Antibody Fv design against a bacterial DUF1330 domain-containing protein

The site on this bacterial DUF1330 domain-containing protein poses a problem of mixed chemistry. Aromatic and aliphatic side chains lie among arginines on helices and strands, beside loops that present acidic residues and exposed backbone. A binder has to cover the nonpolar patches without stranding the polar groups between them. All structures and outcomes here come from computation, and none has been measured.

Target sequence: MDTFFWREAAPGFHYPPMPAYIIARVQVRDWERYREYTKRTPAAIEKFGGRFIVRGGETITLEGPTEPDRLVIIEFPSLDEAKAFYHSEEYSEAKKFREGAATGQFLAVEGWSG

Starting Fv: VH: QVQLQESGPGLVKPSETLSLTCTVSGFSVSDHSLHWVRQAPGKGLEWLGVITDKRDILYNTPFTSRLTISVDTSKNQFSLKLSSVTAADTAVYYCARSANYSLAHWGQGTLVTVSS VL: EIVLTQSPDFQSVTPKEKVTITCRASQSIMTYPHWYQQKPDQSPKLLIKHTSILQSGIPSRFSGSGSGTDFTLTINSLEAEDAATYYCQQSDFDFFTFGQGTKLEIK

In silico complex, binder last:
Amino acid sequence: MDTFFWREAAPGFHYPPMPAYIIARVQVRDWERYREYTKRTPAAIEKFGGRFIVRGGETITLEGPTEPDRLVIIEFPSLDEAKAFYHSEEYSEAKKFREGAATGQFLAVEGWSG
Amino acid sequence: QVQLQESGPGLVKPSETLSLTCTVSGFSVSDHSLHWVRQAPGKGLEWLGVITDKRDILYNTPFTSRLTISVDTSKNQFSLKLSSVTAADTAVYYCARSANYSLAHWGQGTLVTVSS
Amino acid sequence: EIVLTQSPDFQSVTPKEKVTITCRASQSIMTYPHWYQQKPDQSPKLLIKHTSILQSGIPSRFSGSGSGTDFTLTINSLEAEDAATYYCQQSDFDFFTFGQGTKLEIK
């Protein structure tokens, strides 16, 4: 216990950045416009150090209500990078193509180093 | 055991509708993304379309006006209809199941010849 | 929309030689090509997924590499049974695209 607090207080000591994830639950209504969005997001994601972990892969509901939405998970180097990506000019321009083409929930969540 | 098998007429007349069924076993059609792929004699593989596990139906662009993919969950089957066929539609037709954005499970294929 | 161009279209090869097949994407997206082997009168068989992940049961002489728009399938010591047509395939979500194929024959 004491070593943990001491290490966190030490000047110049840094923990490795914890990865973070954007989790999107999406229902696509207009695939033509949605594909214009997906053409543009890889470049924006890459600029902020992100990579796709899940990109609309099959979903099997193991327990609870059936998941109706398409899932996308993007890993970023940190929560700050995930937030910077989402609010970036690059993503904001891409997002215009998703508006009206898909509905969804977008979450940014901190990862665990385990 | 995951298995897919195509069935349908081997001969279709020009201008008519080509109709094929894929019967699957070892999984439910409702739980997976299922594709149609064809191959003209001596030619390469051509992706036609998919019905996703979310029941979105997506077609390769050249086929959007002629192709219909549908599913019958009670029979554990999914189907392809291609309207207004010509000799250019002569091909071996495969059904396949995707996993991780690739086609790991394929049917044996069925040849459909479009001829008078 | 994404076009995959393979090279060469055809190659006659001697057993034990190293063979390299290329797949070039018309634009880079963050999806990685998969490779299939198809022998005459058979369904395609998945060899490698995500550029470099060798599938179970596939001989270790097969390998894949690449990044960006340029990808390769390598057979390090060709066996007679490797005579087949090879396809790369990429996806933009659920929209799939195949390369035109590369046919290998044994001299």

The prefixes H: and L: mark the binder's heavy and light chains, and unprefixed residues belong to the target. Numbering is sequential along each chain, not by an antibody scheme. Each variant is made from and compared with the baseline, the best design so far.

In the starting model, the heavy chain meets Trp31, the stretch from Arg55 to Thr59, and Glu67 and Pro68. The light chain covers helical residues and sets carboxylates against Arg55 and Arg70.

1. H:Asp53→Gly and H:Asp56→Thr in CDR-H2 come with L:Thr31→Asp in CDR-L1. H:Asp53 lies against Glu58 and hydrogen-bonds to the Thr59 backbone, H:Asp56 rests on Trp31, and L:Thr31 grazes Arg55. The variant ranks worse. It has no reliable pose, so new contacts are unknown, but glycine may cost the side-chain contact with the Glu58 loop.

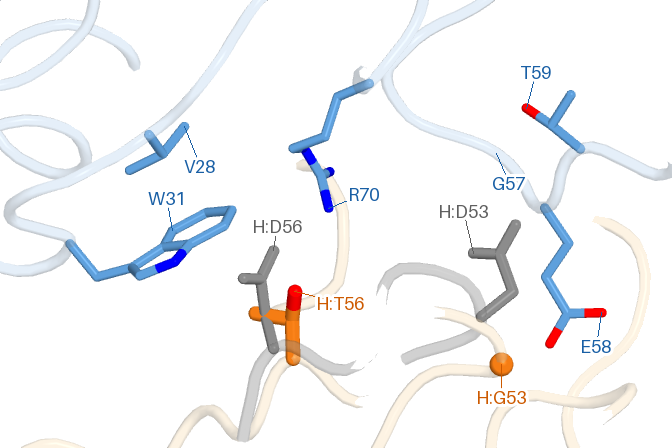
H:Asp56→Thr and H:Asp53→Gly near Trp31, Glu58 and Thr59, with old side chains gray, new ones orange and target residues blue. In every panel, a dashed line is a polar contact in that particular model; only those that persist from model to model count as bonds in the text.

2. The swaps are H:Lys54→Asn in CDR-H2 and L:Ser28→Leu in CDR-L1. The lysine hydrogen-bonds to the Glu67 backbone and lies along Pro68, while the serine has no lasting contact. The calculation strongly disfavors the pair and cannot place it reliably. Asparagine, shorter and neutral, plausibly suits this acidic loop less well.

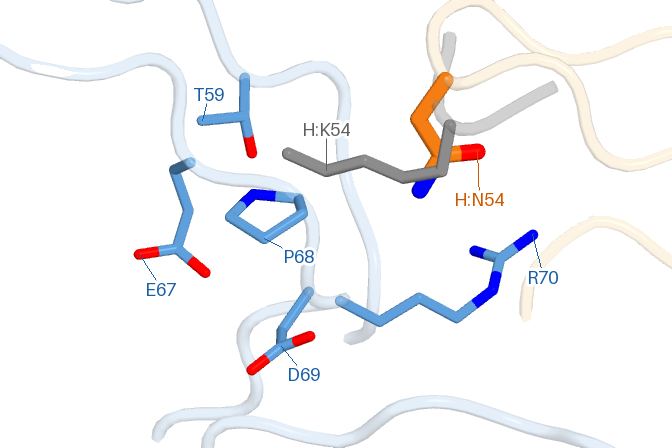
H:Lys54→Asn beside Glu67, Pro68 and Asp69.

3. H:Asp31→Gly changes a CDR-H1 residue that brushes Glu58, and L:Phe95→Met replaces a CDR-L3 ring lying against Trp31 and Arg35. This variant is disfavored. Its pose is uncertain, though flexible methionine may be a poor substitute for a flat ring beside tryptophan and arginine.

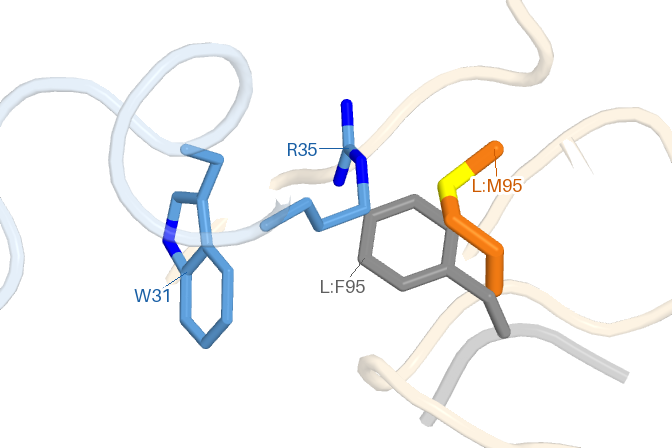
L:Phe95→Met beside Trp31 and Arg35.

4. H:Lys54→Trp and L:Phe95→Asp alter, respectively, the contacts with Glu67 and Pro68 and those with Trp31 and Arg35. The result ranks far worse, with no dependable pose. Tryptophan removes a positive charge beside an acidic loop, and aspartate offers little packing surface; either could be responsible.

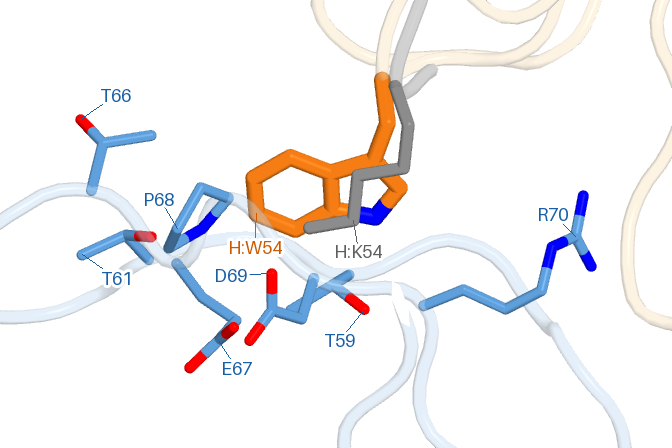
H:Lys54→Trp laid onto the baseline pose, near Glu67, Pro68 and Asp69.

5. This variant combines H:His32→Asn, H:Lys54→Asn and L:Met30→Val. The CDR-H1 histidine hydrogen-bonds to Glu58, the lysine reaches the Glu67 backbone, and the CDR-L1 methionine lies against Pro42, Arg51 and Phe52. It is strongly disfavored, and no trustworthy pose emerges. All three replacements are shorter and may fall short of their partners.

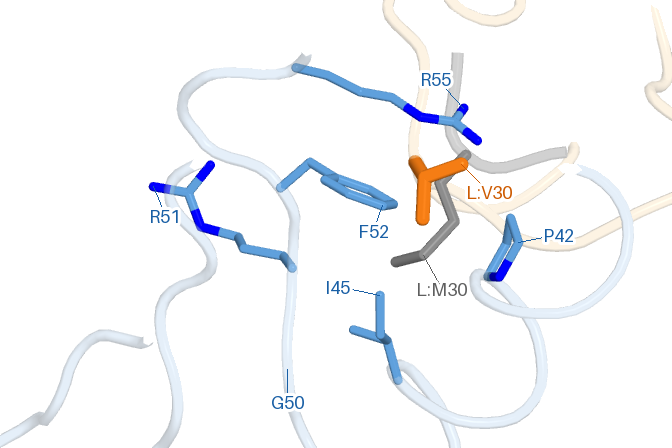
L:Met30→Val near Pro42, Ile45, Arg51 and Phe52.

6. H:Lys54→Asn is joined by L:Asp92→Asn and L:Phe95→Gly in CDR-L3. The lysine meets Glu67 and Pro68, the aspartate forms a salt bridge with Arg55, and the phenylalanine covers Trp31 and Arg35. The variant ranks far worse. Its placement is unresolved, but losing both charges and the ring probably undermines separate parts of the interface at once.

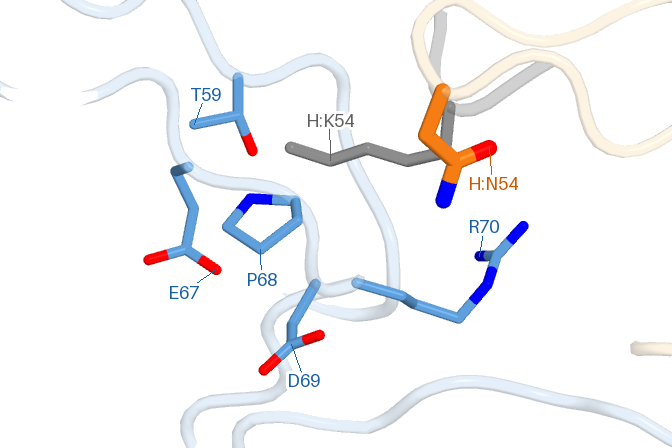
H:Lys54→Asn laid onto the baseline pose, near Glu67, Pro68 and Asp69.

7. CDR-H2 receives H:Asp53→Leu, H:Asp56→Tyr and H:Leu58→Asp. H:Asp53 contacts Glu58 and the Thr59 backbone, and the other two residues rest against Trp31. The calculation strongly disfavors this set and settles on no pose. Leucine's side chain cannot hydrogen-bond, and a carboxylate replaces nonpolar surface beside Trp31, both plausible costs.

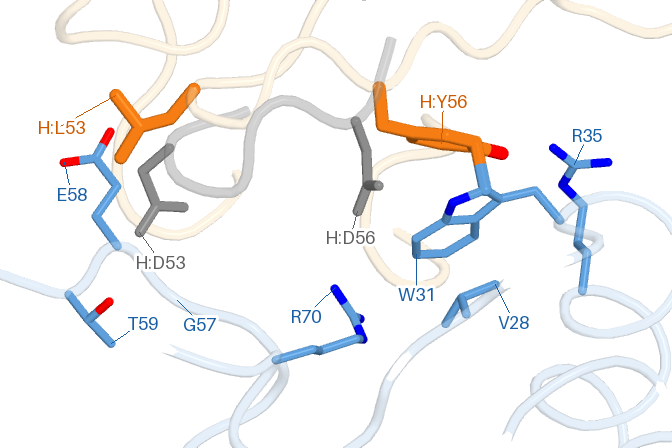
H:Asp56→Tyr and H:Asp53→Leu near Trp31, Glu58, Thr59 and Arg70.

8. H:His32→Thr replaces a hydrogen-bond partner of Glu58, and H:Leu58→Trp enlarges a side chain resting on Trp31. The variant ranks far worse. With no reliable structure the cause is conjecture: threonine may not reach Glu58, or the new indole may crowd Trp31.

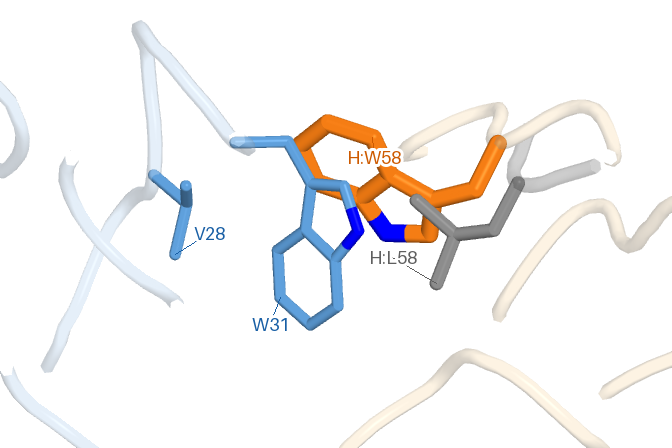
H:Leu58→Trp beside Val28 and Trp31.

9. The swaps are H:Ser33→Lys, H:Ile57→Lys, H:Leu58→Ile and L:Ser28→Leu. H:Ser33 touches Glu58 and bonds to it through its own backbone, H:Leu58 rests on Trp31, and the other two lack steady contacts. The variant ranks better and becomes the baseline. H:Lys33 keeps the Glu58 contacts and adds a hydrogen bond to the Gly56 backbone, despite the like charge of nearby Arg70. H:Ile58 stays on Trp31, which H:Lys57 only grazes, and L:Leu28 reaches Glu46. Elsewhere, L:Gln27 gains a bond to the Lys39 backbone, while H:Tyr101 loses some packing. The longer side chains at H:33 and L:28 probably help, though neither is tested alone. Since L:Leu28 is tolerated here, H:Lys54→Asn is the likelier liability in variant 2.

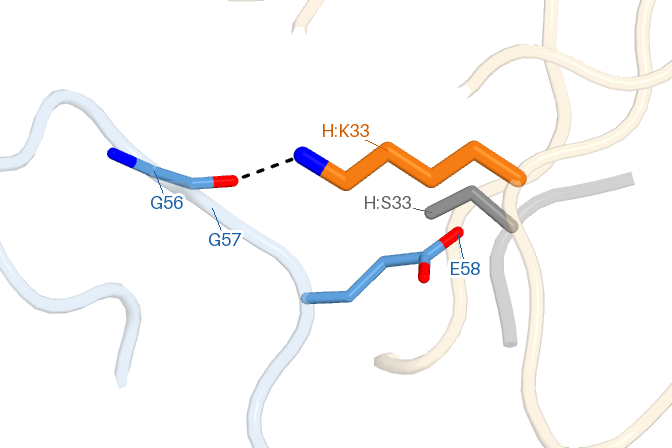
H:Ser33→Lys beside Gly56, Gly57 and Glu58.

10. H:Asp56→Val, L:Asp92→Asn and L:Phe95→Glu come together. In the new baseline, H:Asp56 touches Trp31 and pairs with Arg70, L:Asp92 bonds to Thr38 and pairs with Arg55, and L:Phe95 lies on Arg35. The variant is disfavored. L:Glu95 gains a salt bridge with Arg35 and a hydrogen bond to Trp31, but H:Val56 merely brushes Val28 and Trp31, and L:Asn92 leaves Thr38 while hydrogen-bonding to Arg55. The lost salt bridges to Arg55 and Arg70 seem to outweigh the gain.

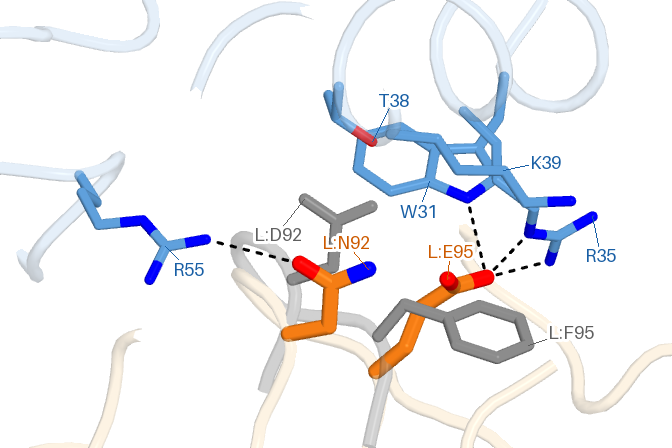
L:Asp92→Asn and L:Phe95→Glu near Trp31, Arg35, Thr38 and Arg55.

11. H:Tyr101→Arg in CDR-H3 accompanies L:Thr31→Met and L:Phe95→Leu. The tyrosine hydrogen-bonds to the backbone of Arg55, Gly56 and Gly57, the threonine grazes Arg55, and the phenylalanine lies on Arg35. This ranks far worse and yields no reliable pose. Arginine may lose the tyrosine's bonding geometry and be repelled by Arg55, although the other swaps could contribute.

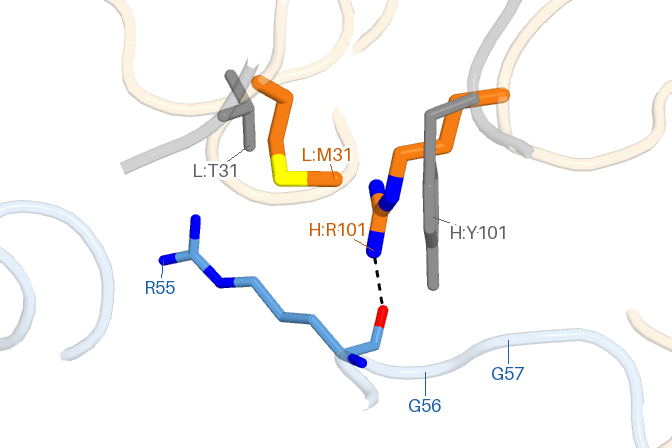
H:Tyr101→Arg and L:Thr31→Met beside Arg55, Gly56 and Gly57.

12. L:Met30→Leu changes the side chain against Pro42, Ile45 and Phe52, and L:Asp94→Gln changes a salt-bridge partner of Arg70. The calculation strongly disfavors the variant, leaving its contacts undetermined. Neutral glutamine cannot form the salt bridge, and branched leucine may fit the nonpolar patch less well than flexible methionine.

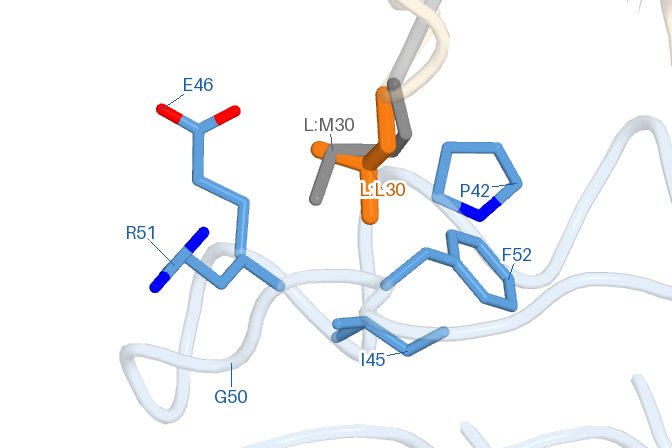
L:Met30→Leu near Pro42, Ile45 and Phe52.

13. The swaps are H:Leu34→Trp in CDR-H1 and H:Ser98→Ala in CDR-H3. The leucine has no steady target contact, and the serine only brushes Glu58. The calculation favors the variant, and both swaps carry forward. Neither new residue holds a target contact. L:Met30 extends to Glu46, and the backbone hydrogen bond to Glu58 passes from H:Lys33 to H:His32. These shifts do not clearly explain the gain, which may come from packing within the antibody.

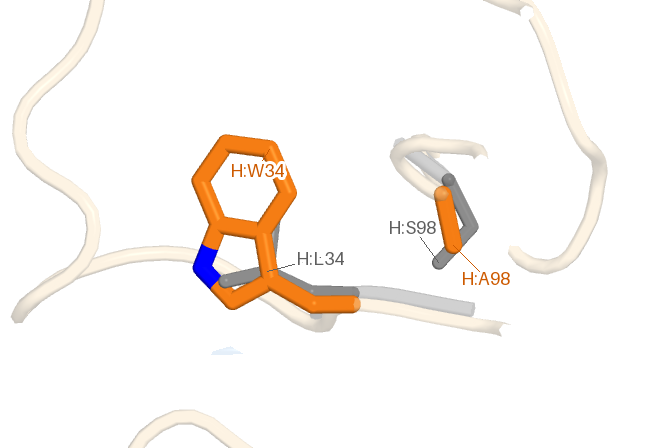
H:Ser98→Ala and H:Leu34→Trp, with no target residue close enough to draw.

14. H:Lys57→Ile restores the starting residue, alongside H:Ala99→Ser in CDR-H3 and L:Tyr32→Asp in CDR-L1. The lysine grazes Trp31, and the others make no lasting contact. The variant ranks better and is the new baseline. H:Ile57 also just grazes Trp31, and the other two remain off the target. L:Leu28 gains Pro42, while H:His32 loses its backbone bond to Glu58 and H:Thr64 leaves Glu32. The contacts do not account for the improvement.

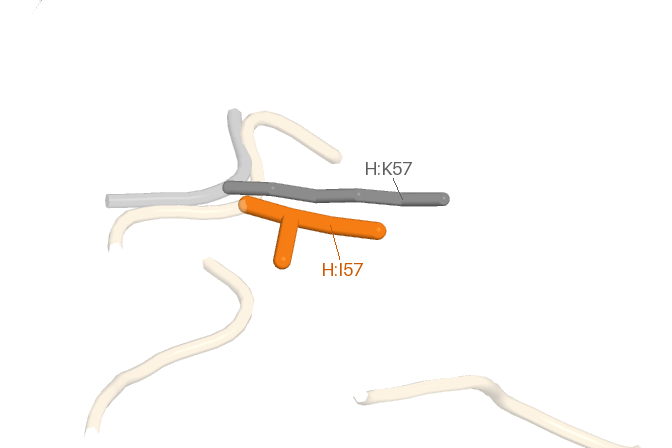
H:Lys57→Ile, with no target residue close enough to draw.

15. This variant carries H:Asp53→Asn, H:Lys54→His, L:Met30→Gly and L:Phe93→Glu. The heavy-chain pair bonds to the backbone of Thr59, Glu67 and Asp69, and the methionine covers the patch around Ile45. L:Phe93, in CDR-L3, nestles among Trp31, Tyr34, Arg55, Gly56, Arg70 and Val72. The set ranks far worse, without a credible pose. Removing the methionine side chain and putting a charge in the ring's partly nonpolar niche are likely costs, but the four effects cannot be separated.

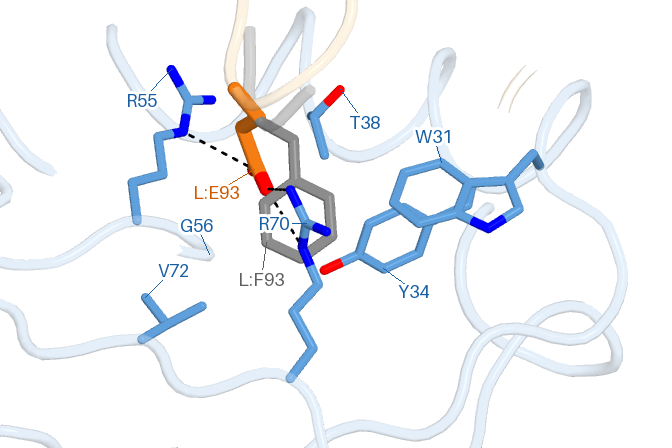
L:Phe93→Glu among Trp31, Tyr34, Arg55, Arg70 and Val72.

16. The swaps are H:Ile58→Gln, L:Leu28→Ser and L:Phe95→Trp. The isoleucine rests on Trp31, the leucine on Pro42 and Glu46, and the phenylalanine on Trp31 and Arg35. The variant is strongly disfavored. H:Gln58 still meets Trp31, but L:Ser28 loses its hold on the target and L:Trp95 retains only Arg35. Reduced nonpolar coverage of Trp31 and Pro42 is a plausible cause.

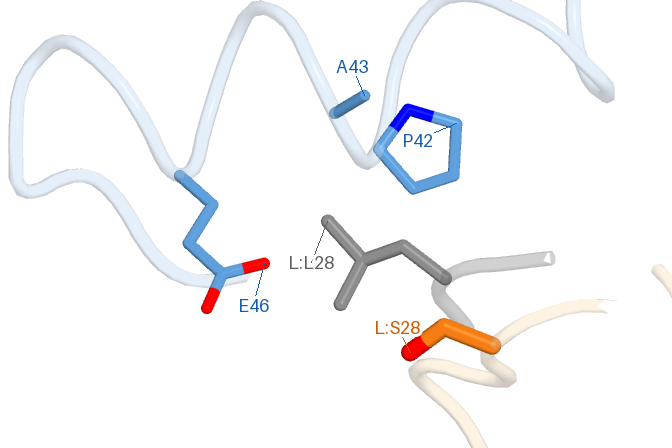
L:Leu28→Ser beside Pro42, Ala43 and Glu46.

17. H:Lys54→Pro and H:Tyr101→His replace residues that hydrogen-bond to target backbone, the lysine at Glu67 and Asp69 and the tyrosine at Arg55 and Gly57. The pair ranks far worse and cannot be placed with confidence. Proline has no hydrogen-bond donor and may distort CDR-H2, while histidine probably lacks the tyrosine's reach.

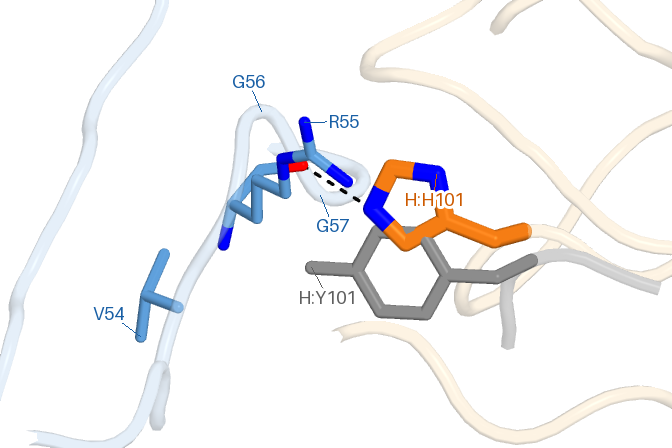
H:Tyr101→His beside Arg55, Gly56 and Gly57.

18. H:Lys33→Pro comes with L:Thr97→Glu in CDR-L3. The lysine bonds to the Gly56 backbone and lies against Glu58, near Arg70, while the threonine brushes Arg35. The calculation disfavors the variant. L:Glu97 forms a salt bridge with Arg35, but H:Pro33 hardly reaches Glu58, H:Asp56 loses its salt bridge with Arg70, and H:Tyr101 trades its Gly57 contacts for a bond to Gly56. The heavy-chain losses appear to outweigh the new charge pair.

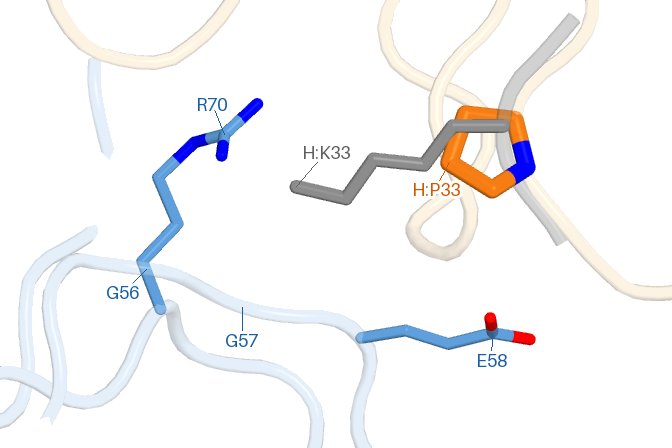
H:Lys33→Pro near Gly56, Gly57, Glu58 and Arg70.

The best design overall is variant 14: VH: QVQLQESGPGLVKPSETLSLTCTVSGFSVSDHKWHWVRQAPGKGLEWLGVITDKRDIIYNTPFTSRLTISVDTSKNQFSLKLSSVTAADTAVYYCARASNYSLAHWGQGTLVTVSS VL: EIVLTQSPDFQSVTPKEKVTITCRASQLIMTDPHWYQQKPDQSPKLLIKHTSILQSGIPSRFSGSGSGTDFTLTINSLEAEDAATYYCQQSDFDFFTFGQGTKLEIK

It ranks far better than the start, and its predicted interface is moderately confident. Its net changes are H:Ser33→Lys, H:Leu34→Trp, H:Leu58→Ile, H:Ser98→Ala, H:Ala99→Ser, L:Ser28→Leu and L:Tyr32→Asp.

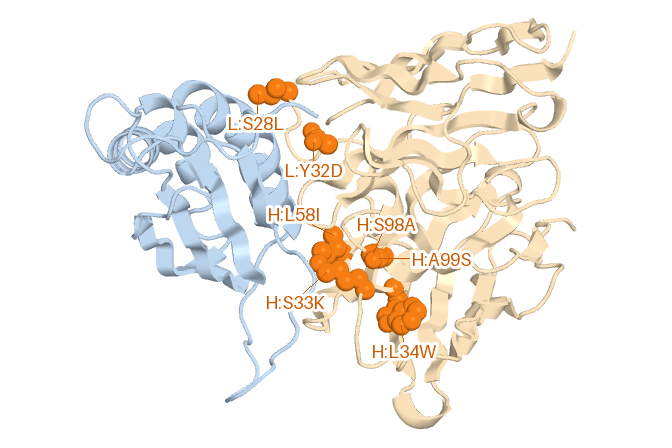
The final complex, with the target pale blue, the binder pale orange and side chains that differ from the start as orange spheres.

What this target wants from a binder has to be inferred from groups of swaps, since none is tested alone. Along the target's loops, the predictions favor polar side chains that reach exposed backbone: H:Lys54 at Glu67 and Asp69, H:Lys33 at Gly56, H:Tyr101 at Gly57 and neighboring Arg55, and H:Asp53 at Thr59. H:His32 adds a hydrogen bond to Glu58. Every variant that replaces H:Lys54 ranks far worse.

On the helices and strands, the predictions favor nonpolar packing bordered by carboxylates. L:Phe93 sits between Tyr34 and Val72, L:Phe95 and aliphatic H:Ile58 cover Trp31, and L:Met30 and L:Leu28 cover the surface around Pro42. L:Asp92 pairs with Arg55, while L:Asp94 and H:Asp56 pair with Arg70. Positions with little target contact are also worth varying, as variants 13 and 14 suggest.

The predictions argue against neutralizing those aspartates, shortening the backbone-bonding side chains, or making the packing residues polar. Tryptophan beside Trp31 appears only in strongly disfavored variants, and a new salt bridge to Arg35 does not make up for losses elsewhere in either variant where a glutamate supplies it.